# A minibinder interface with an Algoriphagus antitoxin protein

The target is the antitoxin Xre/MbcA/ParS-like toxin-binding domain-containing protein from Algoriphagus.

Target sequence: MSQTWRIRFSASNPEVIETGIRPYHFFQDSPSLVNEPRETYGAVLDFHETGQFFEFLDFTTHDIAEVMEIDPSTLFRWKKEDRKLSKSLTKNLLEMDQIIAKGIRIFGSEALLSQWLHTPNSSLGDQKPANLLKNPYQISLIDQALEAISWGNIL

Starting binder sequence: SKEELLDRLKREAKSVDDPEVRRLFNALYNVVRQEKPDESFAEFFATRLIELLEERGMDDAVEIAREALRFARSQ

This is the structural model for those sequences.
Amino acid sequence: MSQTWRIRFSASNPEVIETGIRPYHFFQDSPSLVNEPRETYGAVLDFHETGQFFEFLDFTTHDIAEVMEIDPSTLFRWKKEDRKLSKSLTKNLLEMDQIIAKGIRIFGSEALLSQWLHTPNSSLGDQKPANLLKNPYQISLIDQALEAISWGNIL
Amino acid sequence: SKEELLDRLKREAKSVDDPEVRRLFNALYNVVRQEKPDESFAEFFATRLIELLEERGMDDAVEIAREALRFARSQ
């Protein structure tokens, strides 16, 4: 059974009040994550659970291999085996998905976020935000950009 | 002026029935109201808003989006 997580903003930010808030967009129903949110630190994803996530990001095989830190031939094998991902790789994917969930909430639209993710952005060195998500050292730049627009963004 | 542009953006957001158009007007309003408007967000939201306005036949509102983008670039 899926679990629903709730985030309520304080009275100091009453403009964002959500019920049934999910901290992840694509991995919210992962069997390893649904049962006990507190215990997700030890949980891992199966390879097949990542398909819709990478499809949303419009990632090529090369992009996926880059995120997984492996070469494409290894990626092909992992896909056939439905390999369990490492804890660190799972954590990285969950962090990327947390940013996606935040962006959808801020933009109010999955489609609008996807368009933004794939539009070169001068504030991000003329790179597409989706490209920066591949690199754990650059993902904070995406988080900062989204926070900058979230201030006062209502309706 | 900045205040006049903000008023125009907010009026458009309140008058439109299309939630996607309204969302883009509000997004552009929030960029323009910043002390130093972010040019990249202004360009993104204005471009998407103009495309949508043209698809909807709302050509009268397109100039407001262009003015917002020009304002952000001038800061």

Every structure and effect described here is a computational prediction, with nothing measured in a laboratory.

## Helix 2 and the start of helix 3

The first step pairs R23Y with N30M in binder helix 2, and computed binding falls sharply. Arg23 originally hydrogen-bonds to the backbone of target Gly108, and Asn30 to target Gly152 and Asn153. The variant has no reliable docking position, plausibly because those polar anchors are disturbed, so the starting design remains the current lead.

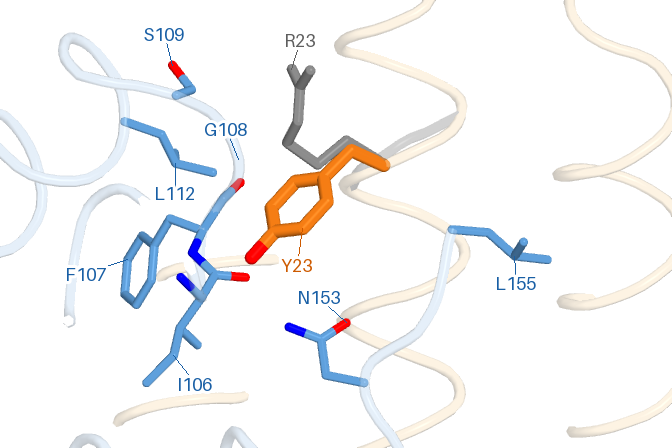
R23Y overlaid on the earlier pose, with the old side chain gray, the new one orange and target residues, including Gly108 and Ser109, blue. In every panel, a dashed line is a polar contact in that particular model; only those that persist from model to model count as bonds in the text.

R22K with S40G is predicted to be advantageous, and both are carried forward. Neither residue at binder position 22 keeps a target contact. Ser40 hydrogen-bonds to target Asn121 and Ser123, whereas Gly40 bonds to Ser123 through its backbone, and binder Glu43 gains a bond to target Ser122. Removing the side chain may let helix 3 settle against this target loop, although neither mutation is tested alone.

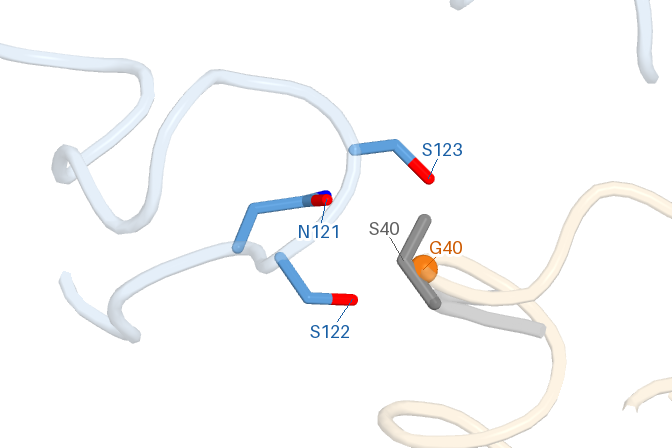
S40G beside target Asn121, Ser122 and Ser123.

V31A, in helix 2, scores far below the current lead. Valine and alanine both only graze target Ile149. Binder Arg23 loses its packing against target Ser109 and Leu112, while contacts form elsewhere. These shifts do not clearly explain so large a drop; valine may help support the binder's own fold.

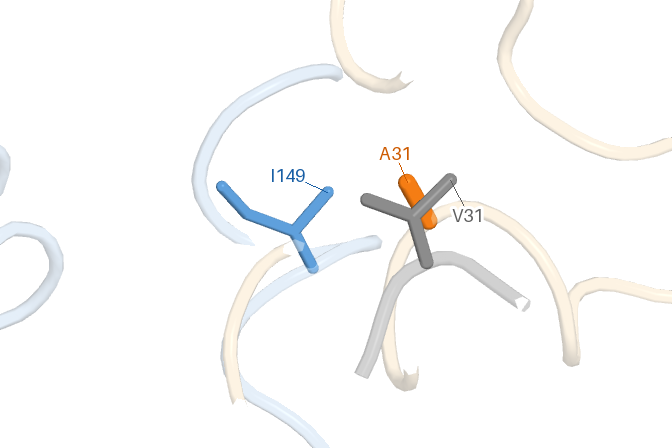
V31A next to target Ile149.

## The surface around target Phe107 and Trp116

Together, F41V and E43S are predicted to be severely damaging. In helix 3, Phe41 rests against target Phe107, Trp116, Ala145 and Ile149, while Glu43 bonds to target Ser122. The variant cannot be placed with confidence. Valine is probably too short for this hydrophobic patch, and serine may not reach glutamate's partner.

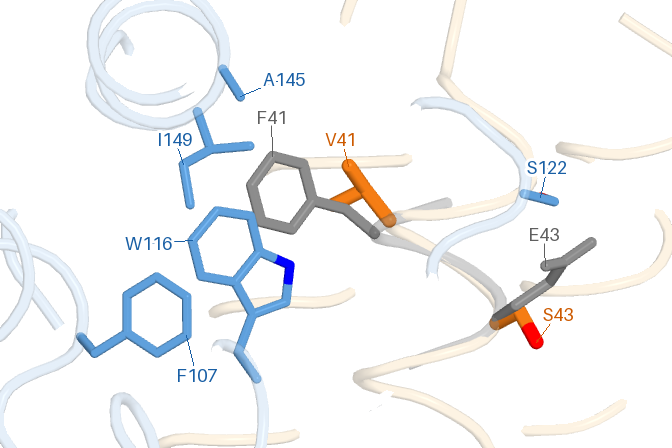
F41V and E43S overlaid on the earlier pose, near target Phe107, Trp116, Ser122 and Ile149.

With R23H, computed binding goes down steeply. Arginine bonds to the backbone of target Phe107 and Gly108; histidine bonds to that of Ile106 and Phe107. The binder shifts, gaining contacts with target Leu155 but separating its Phe44 from target Thr119. Arginine's reach seems to matter for holding the more favorable orientation.

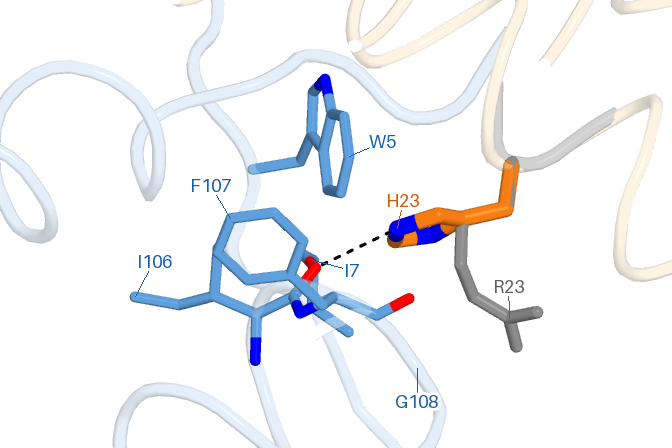
R23H near target Ile106, Phe107 and Gly108, with the old binder overlaid on the new pose.

F44N scores far below the current lead. Phe44, in helix 3, lies across target Leu112, Gln115, Trp116 and Thr119. No dependable complex emerges with asparagine, suggesting that a small polar amide cannot replace the ring's broad nonpolar face.

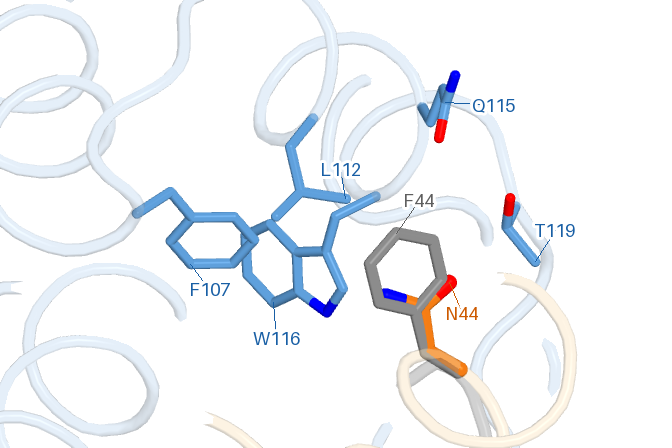
F44N overlaid on the earlier pose, near target Leu112, Gln115, Trp116 and Thr119.

## The connecting loop and its flanking helices

The step combining K10T and G40T sends computed binding sharply down. Lys10, in helix 1, has no stable target contact, whereas the Gly40 backbone bonds to target Ser123. The variant's placement is uncertain. Branched threonine may crowd a spot that accommodates glycine or serine, though K10T could also contribute.

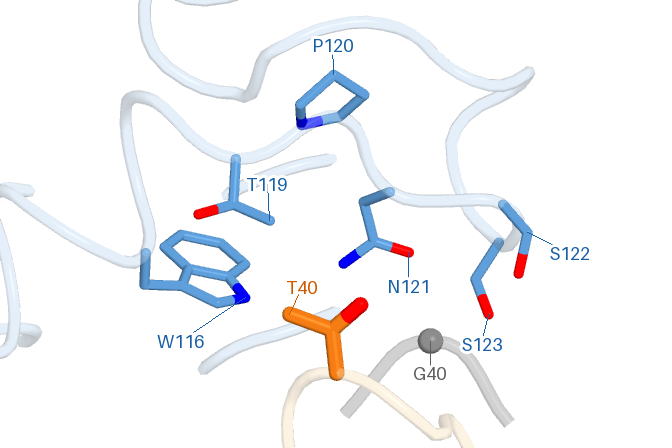
G40T beside target Asn121, Ser122 and Ser123.

Q34F is predicted to be highly damaging. Gln34, in the loop after helix 2, hydrogen-bonds to the backbone of target Ala148, and the variant finds no convincing pose. Phenylalanine cannot make that bond, and its rigid ring may be too bulky here.

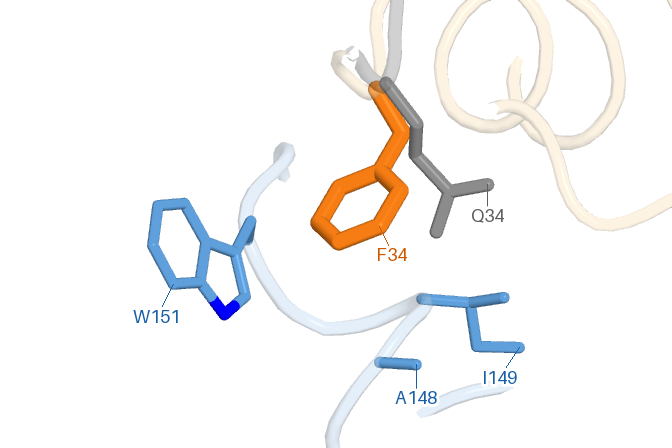
Q34F overlaid on the earlier pose, near target Ala148, Ile149 and Trp151.

With A27L, computed binding goes up, and the mutation joins the current lead. Alanine, in helix 2, only brushes target Leu155, while leucine reaches target Ile106 and Phe107. Binder Arg23 trades packing against target Leu112 for Phe107, and binder Asn30 gains packing and a backbone hydrogen bond with target Ile149. The larger side chain likely fills unused hydrophobic space.

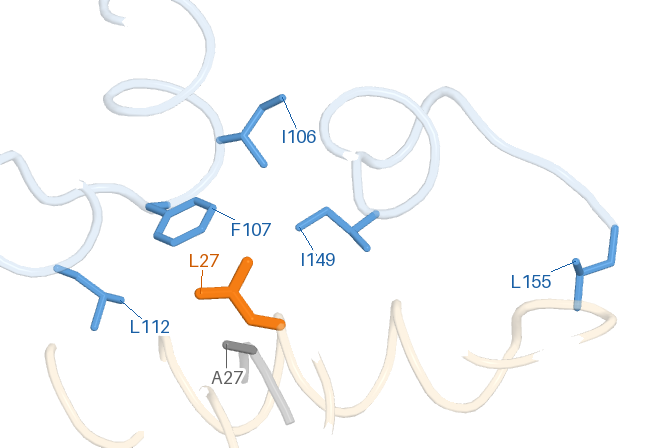
A27L among target Ile106, Phe107, Ile149 and Leu155.

## Helix 1 and the tip of helix 3

K14R is predicted to be tolerated, without a gain, and is not kept. Neither side chain at this helix 1 position steadily touches the target, and the positive charge is preserved. Packing changes elsewhere appear to matter little.

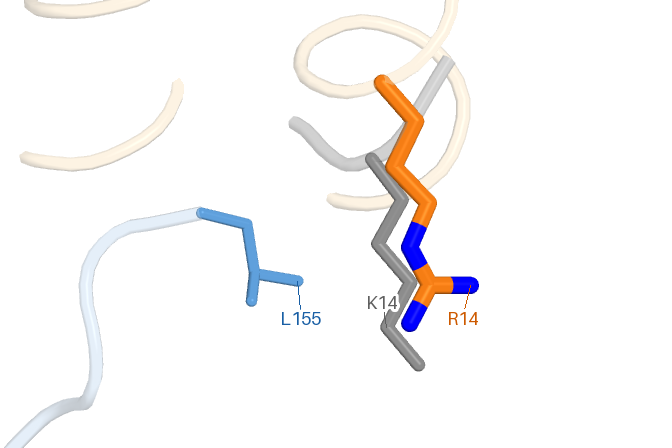
K14R with target Leu155.

E39H leaves computed binding about level and is not adopted. At the tip of helix 3, glutamate skims target Ser123, and histidine skims Ser122 as well. New helix 2 contacts with target Gly152 and Leu155 bring no evident benefit.

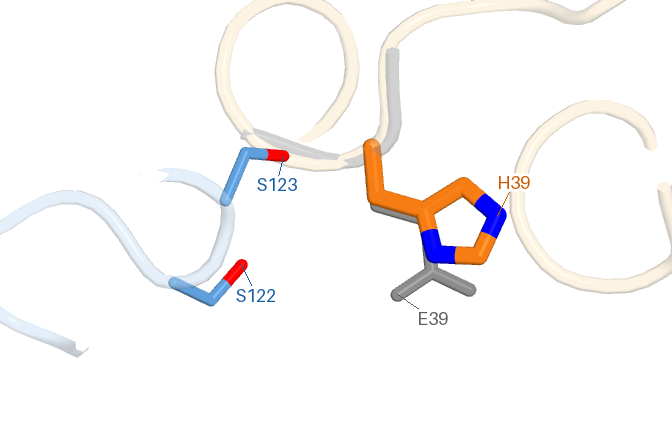
E39H beside target Ser122 and Ser123.

E39S scores on a par with the current lead, which stays unchanged. Serine also scarcely meets the two target serines, while binder Arg33 gains contact with target Gly152. Binder position 39 thus seems to depend little on charge or size.

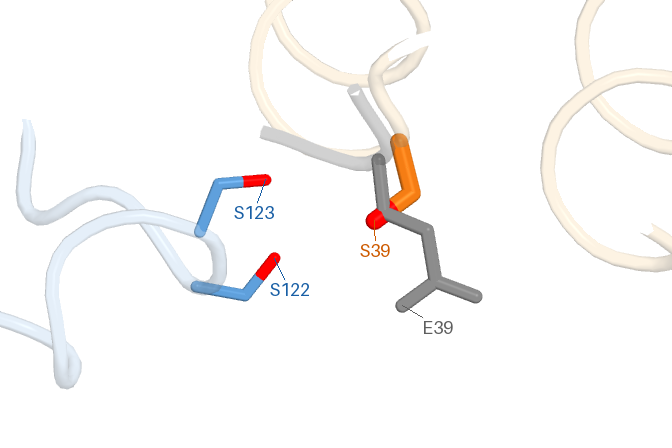
E39S beside target Ser122 and Ser123.

## The hydrophobic patch and the loop at target Trp151

Y29H with F44Y is predicted to be strongly damaging. Binder position 29 loses its light touch on target Trp151. Tyr44 keeps the ring's packing and adds hydrogen bonds to target Leu112, Gln115 and Trp116, but binder Leu27 parts from target Phe107. The new bonds may not repay the cost of burying a hydroxyl, or losing Tyr29 may be responsible.

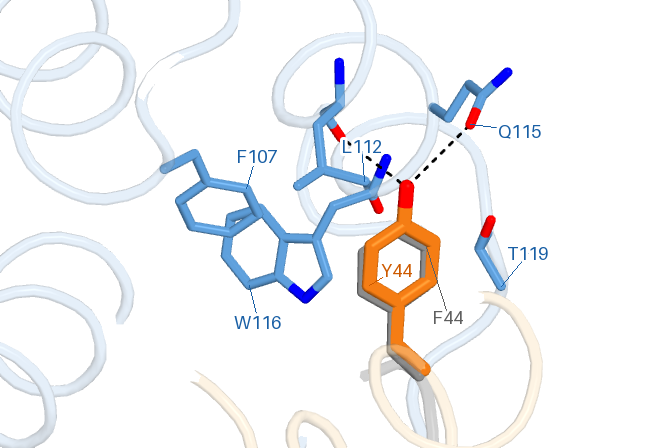
F44Y against target Leu112, Gln115, Trp116 and Thr119.

R33D and G40T together lower computed binding greatly. Aspartate gives up most of arginine's contact with target Trp151. Thr40 leans on target Asn121 in place of glycine's bond to Ser123, and binder Asp38 and Glu43 lose their bonds to target Ser123 and Ser122. This fits crowding by threonine, but again the mutation is not isolated.

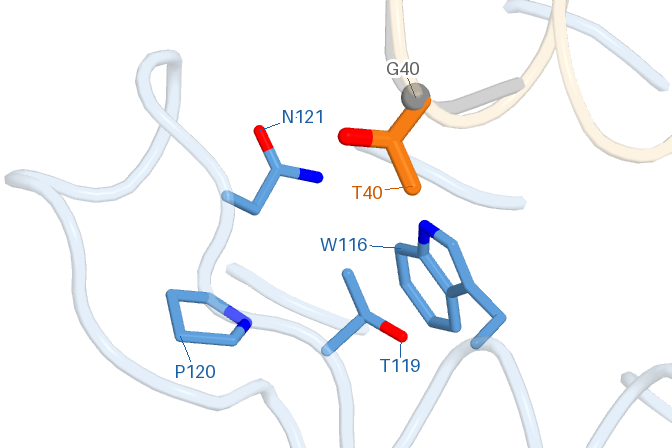
G40T near target Pro120 and Asn121, with the old binder overlaid on the new pose.

Q34L is predicted to be tolerated, but offers no advantage and is set aside. In the current lead, Gln34 no longer makes its hydrogen bond and only grazes target Ala148 and Ile149, as leucine does. The earlier phenylalanine result may therefore reflect ring bulk, or a bond that mattered more in that design.

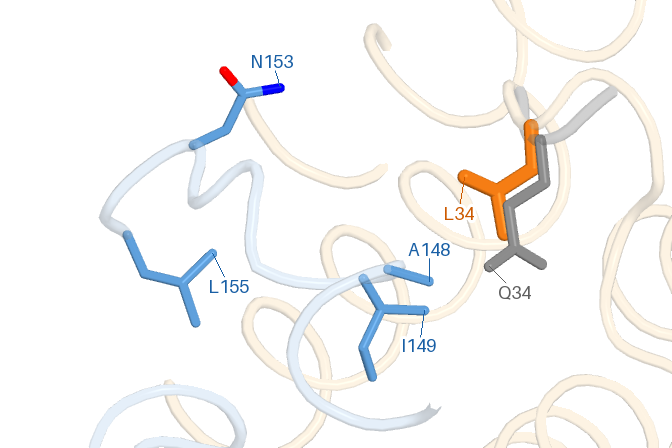
Q34L near target Ala148 and Ile149.

The pairing of Y29L and F44Y scores far below the current lead. Leu29 lacks tyrosine's slight contact with target Trp151, and Tyr44 again adds hydrogen bonds, while binder Arg23 loses its bonds to the backbone of target Phe107 and Gly108. Both F44Y variants also replace Tyr29, so the cause remains unresolved.

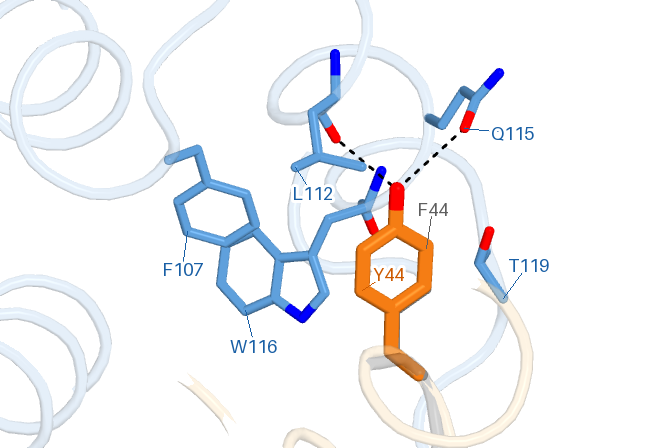
F44Y among target Phe107, Leu112, Gln115 and Trp116.

With R33N and F45Y, computed binding drops steeply. Arg33 lies against target Trp151, and Phe45 against target Phe107 and Ile149, but the variant has no trustworthy pose. Asparagine may be too short to cover the tryptophan, and a hydroxyl may suit the nonpolar patch poorly.

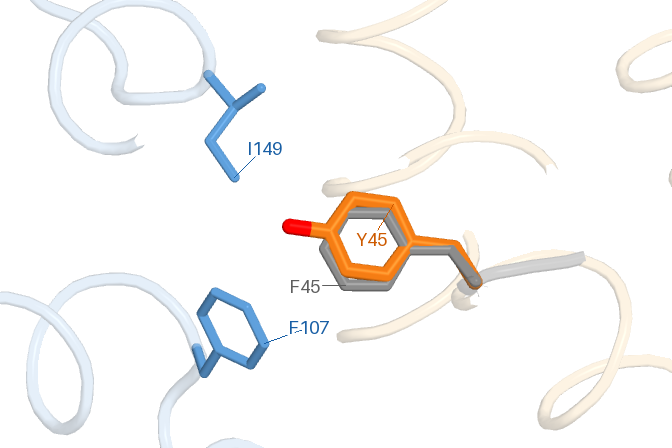
F45Y overlaid on the earlier pose, near target Phe107 and Ile149.

Q34K plus F41R is predicted to be very damaging. Gln34 is marginal to the interface, whereas Phe41 sits among target Phe107, Trp116, Ala145 and Ile149. The variant does not dock reliably. Burying arginine's charge is the likelier cause, although lysine may share the blame.

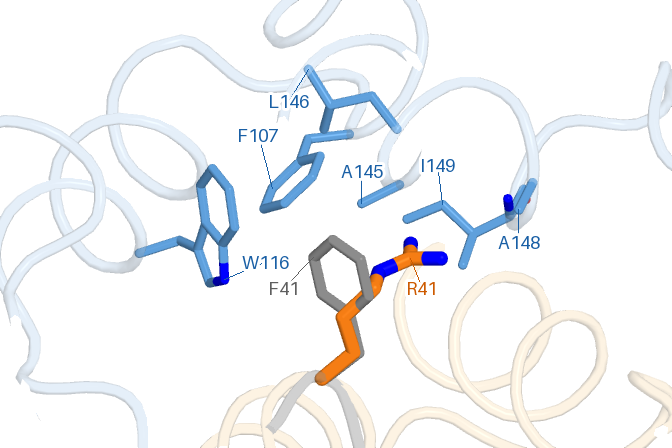
F41R overlaid on the earlier pose, near target Phe107, Trp116, Ala145 and Ile149.

R33W with F41M scores above the current lead, and both are kept. Trp33 retains arginine's contact with target Trp151 and extends to Gly152. Met41 keeps all of phenylalanine's partners, probably because it is long, flexible and nonpolar. Binder Arg23 exchanges its bonds to the backbone of target Phe107 and Gly108 for one to Leu155, and binder Asn26 bonds to target Asn153. Neither mutation can be credited separately.

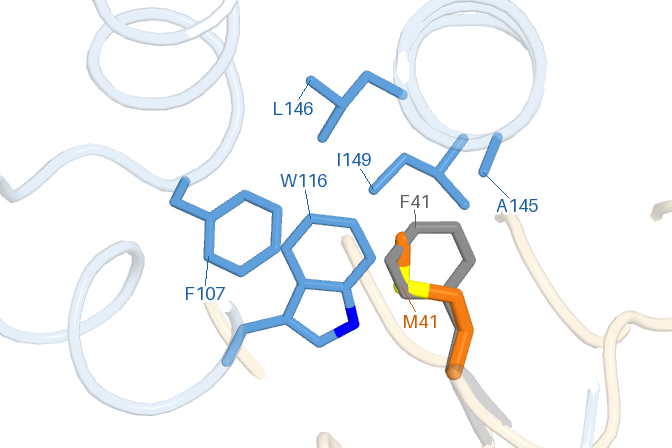
F41M among target Phe107, Trp116, Ala145 and Ile149.

## The interface as a whole

The best design carries R22K, A27L, R33W, S40G and F41M. Its computed binding is far above that of the start, and its interface is predicted with confidence.

Final binder sequence: SKEELLDRLKREAKSVDDPEVKRLFNLLYNVVWQEKPDEGMAEFFATRLIELLEERGMDDAVEIAREALRFARSQ

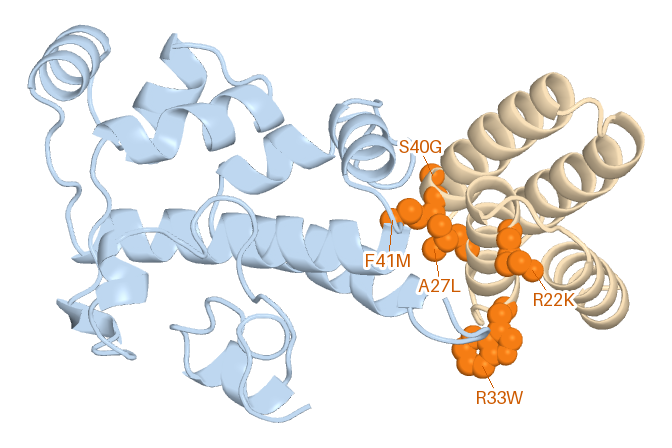
The final complex, with the target pale blue, the binder pale orange and side chains that differ from the start as orange spheres.

The predictions favor a hydrophobic center built on binder helix 3. Methionine or phenylalanine at 41, with Phe44 and Phe45, covers the target surface formed by Phe107, Leu112, Trp116 and Ile149. On helix 2, Leu27 and Val31 are each preferred to alanine, although Leu27 ends up against target Leu155. Trp33 suits the edge at target Trp151 and Gly152.

Around that center, the favored designs hold the target through hydrogen bonds. The binder's long Arg23 reaches target backbone, its Asn26 and Asn30 engage the loop around target Asn153, and its Asp38, Gly40 and Glu43 meet target Ser122 and Ser123. Binder positions 14 and 39 accept the substitutions tried, and 34 accepts leucine.

The predictions argue against histidine at binder position 23, phenylalanine at 34 and asparagine at 44. Less certainly, because the mutations come in pairs, they disfavor threonine at 40, short or charged residues at 41, short polar residues at 33, replacement of Tyr29 or Asn30, and hydroxyls on the rings at 44 and 45.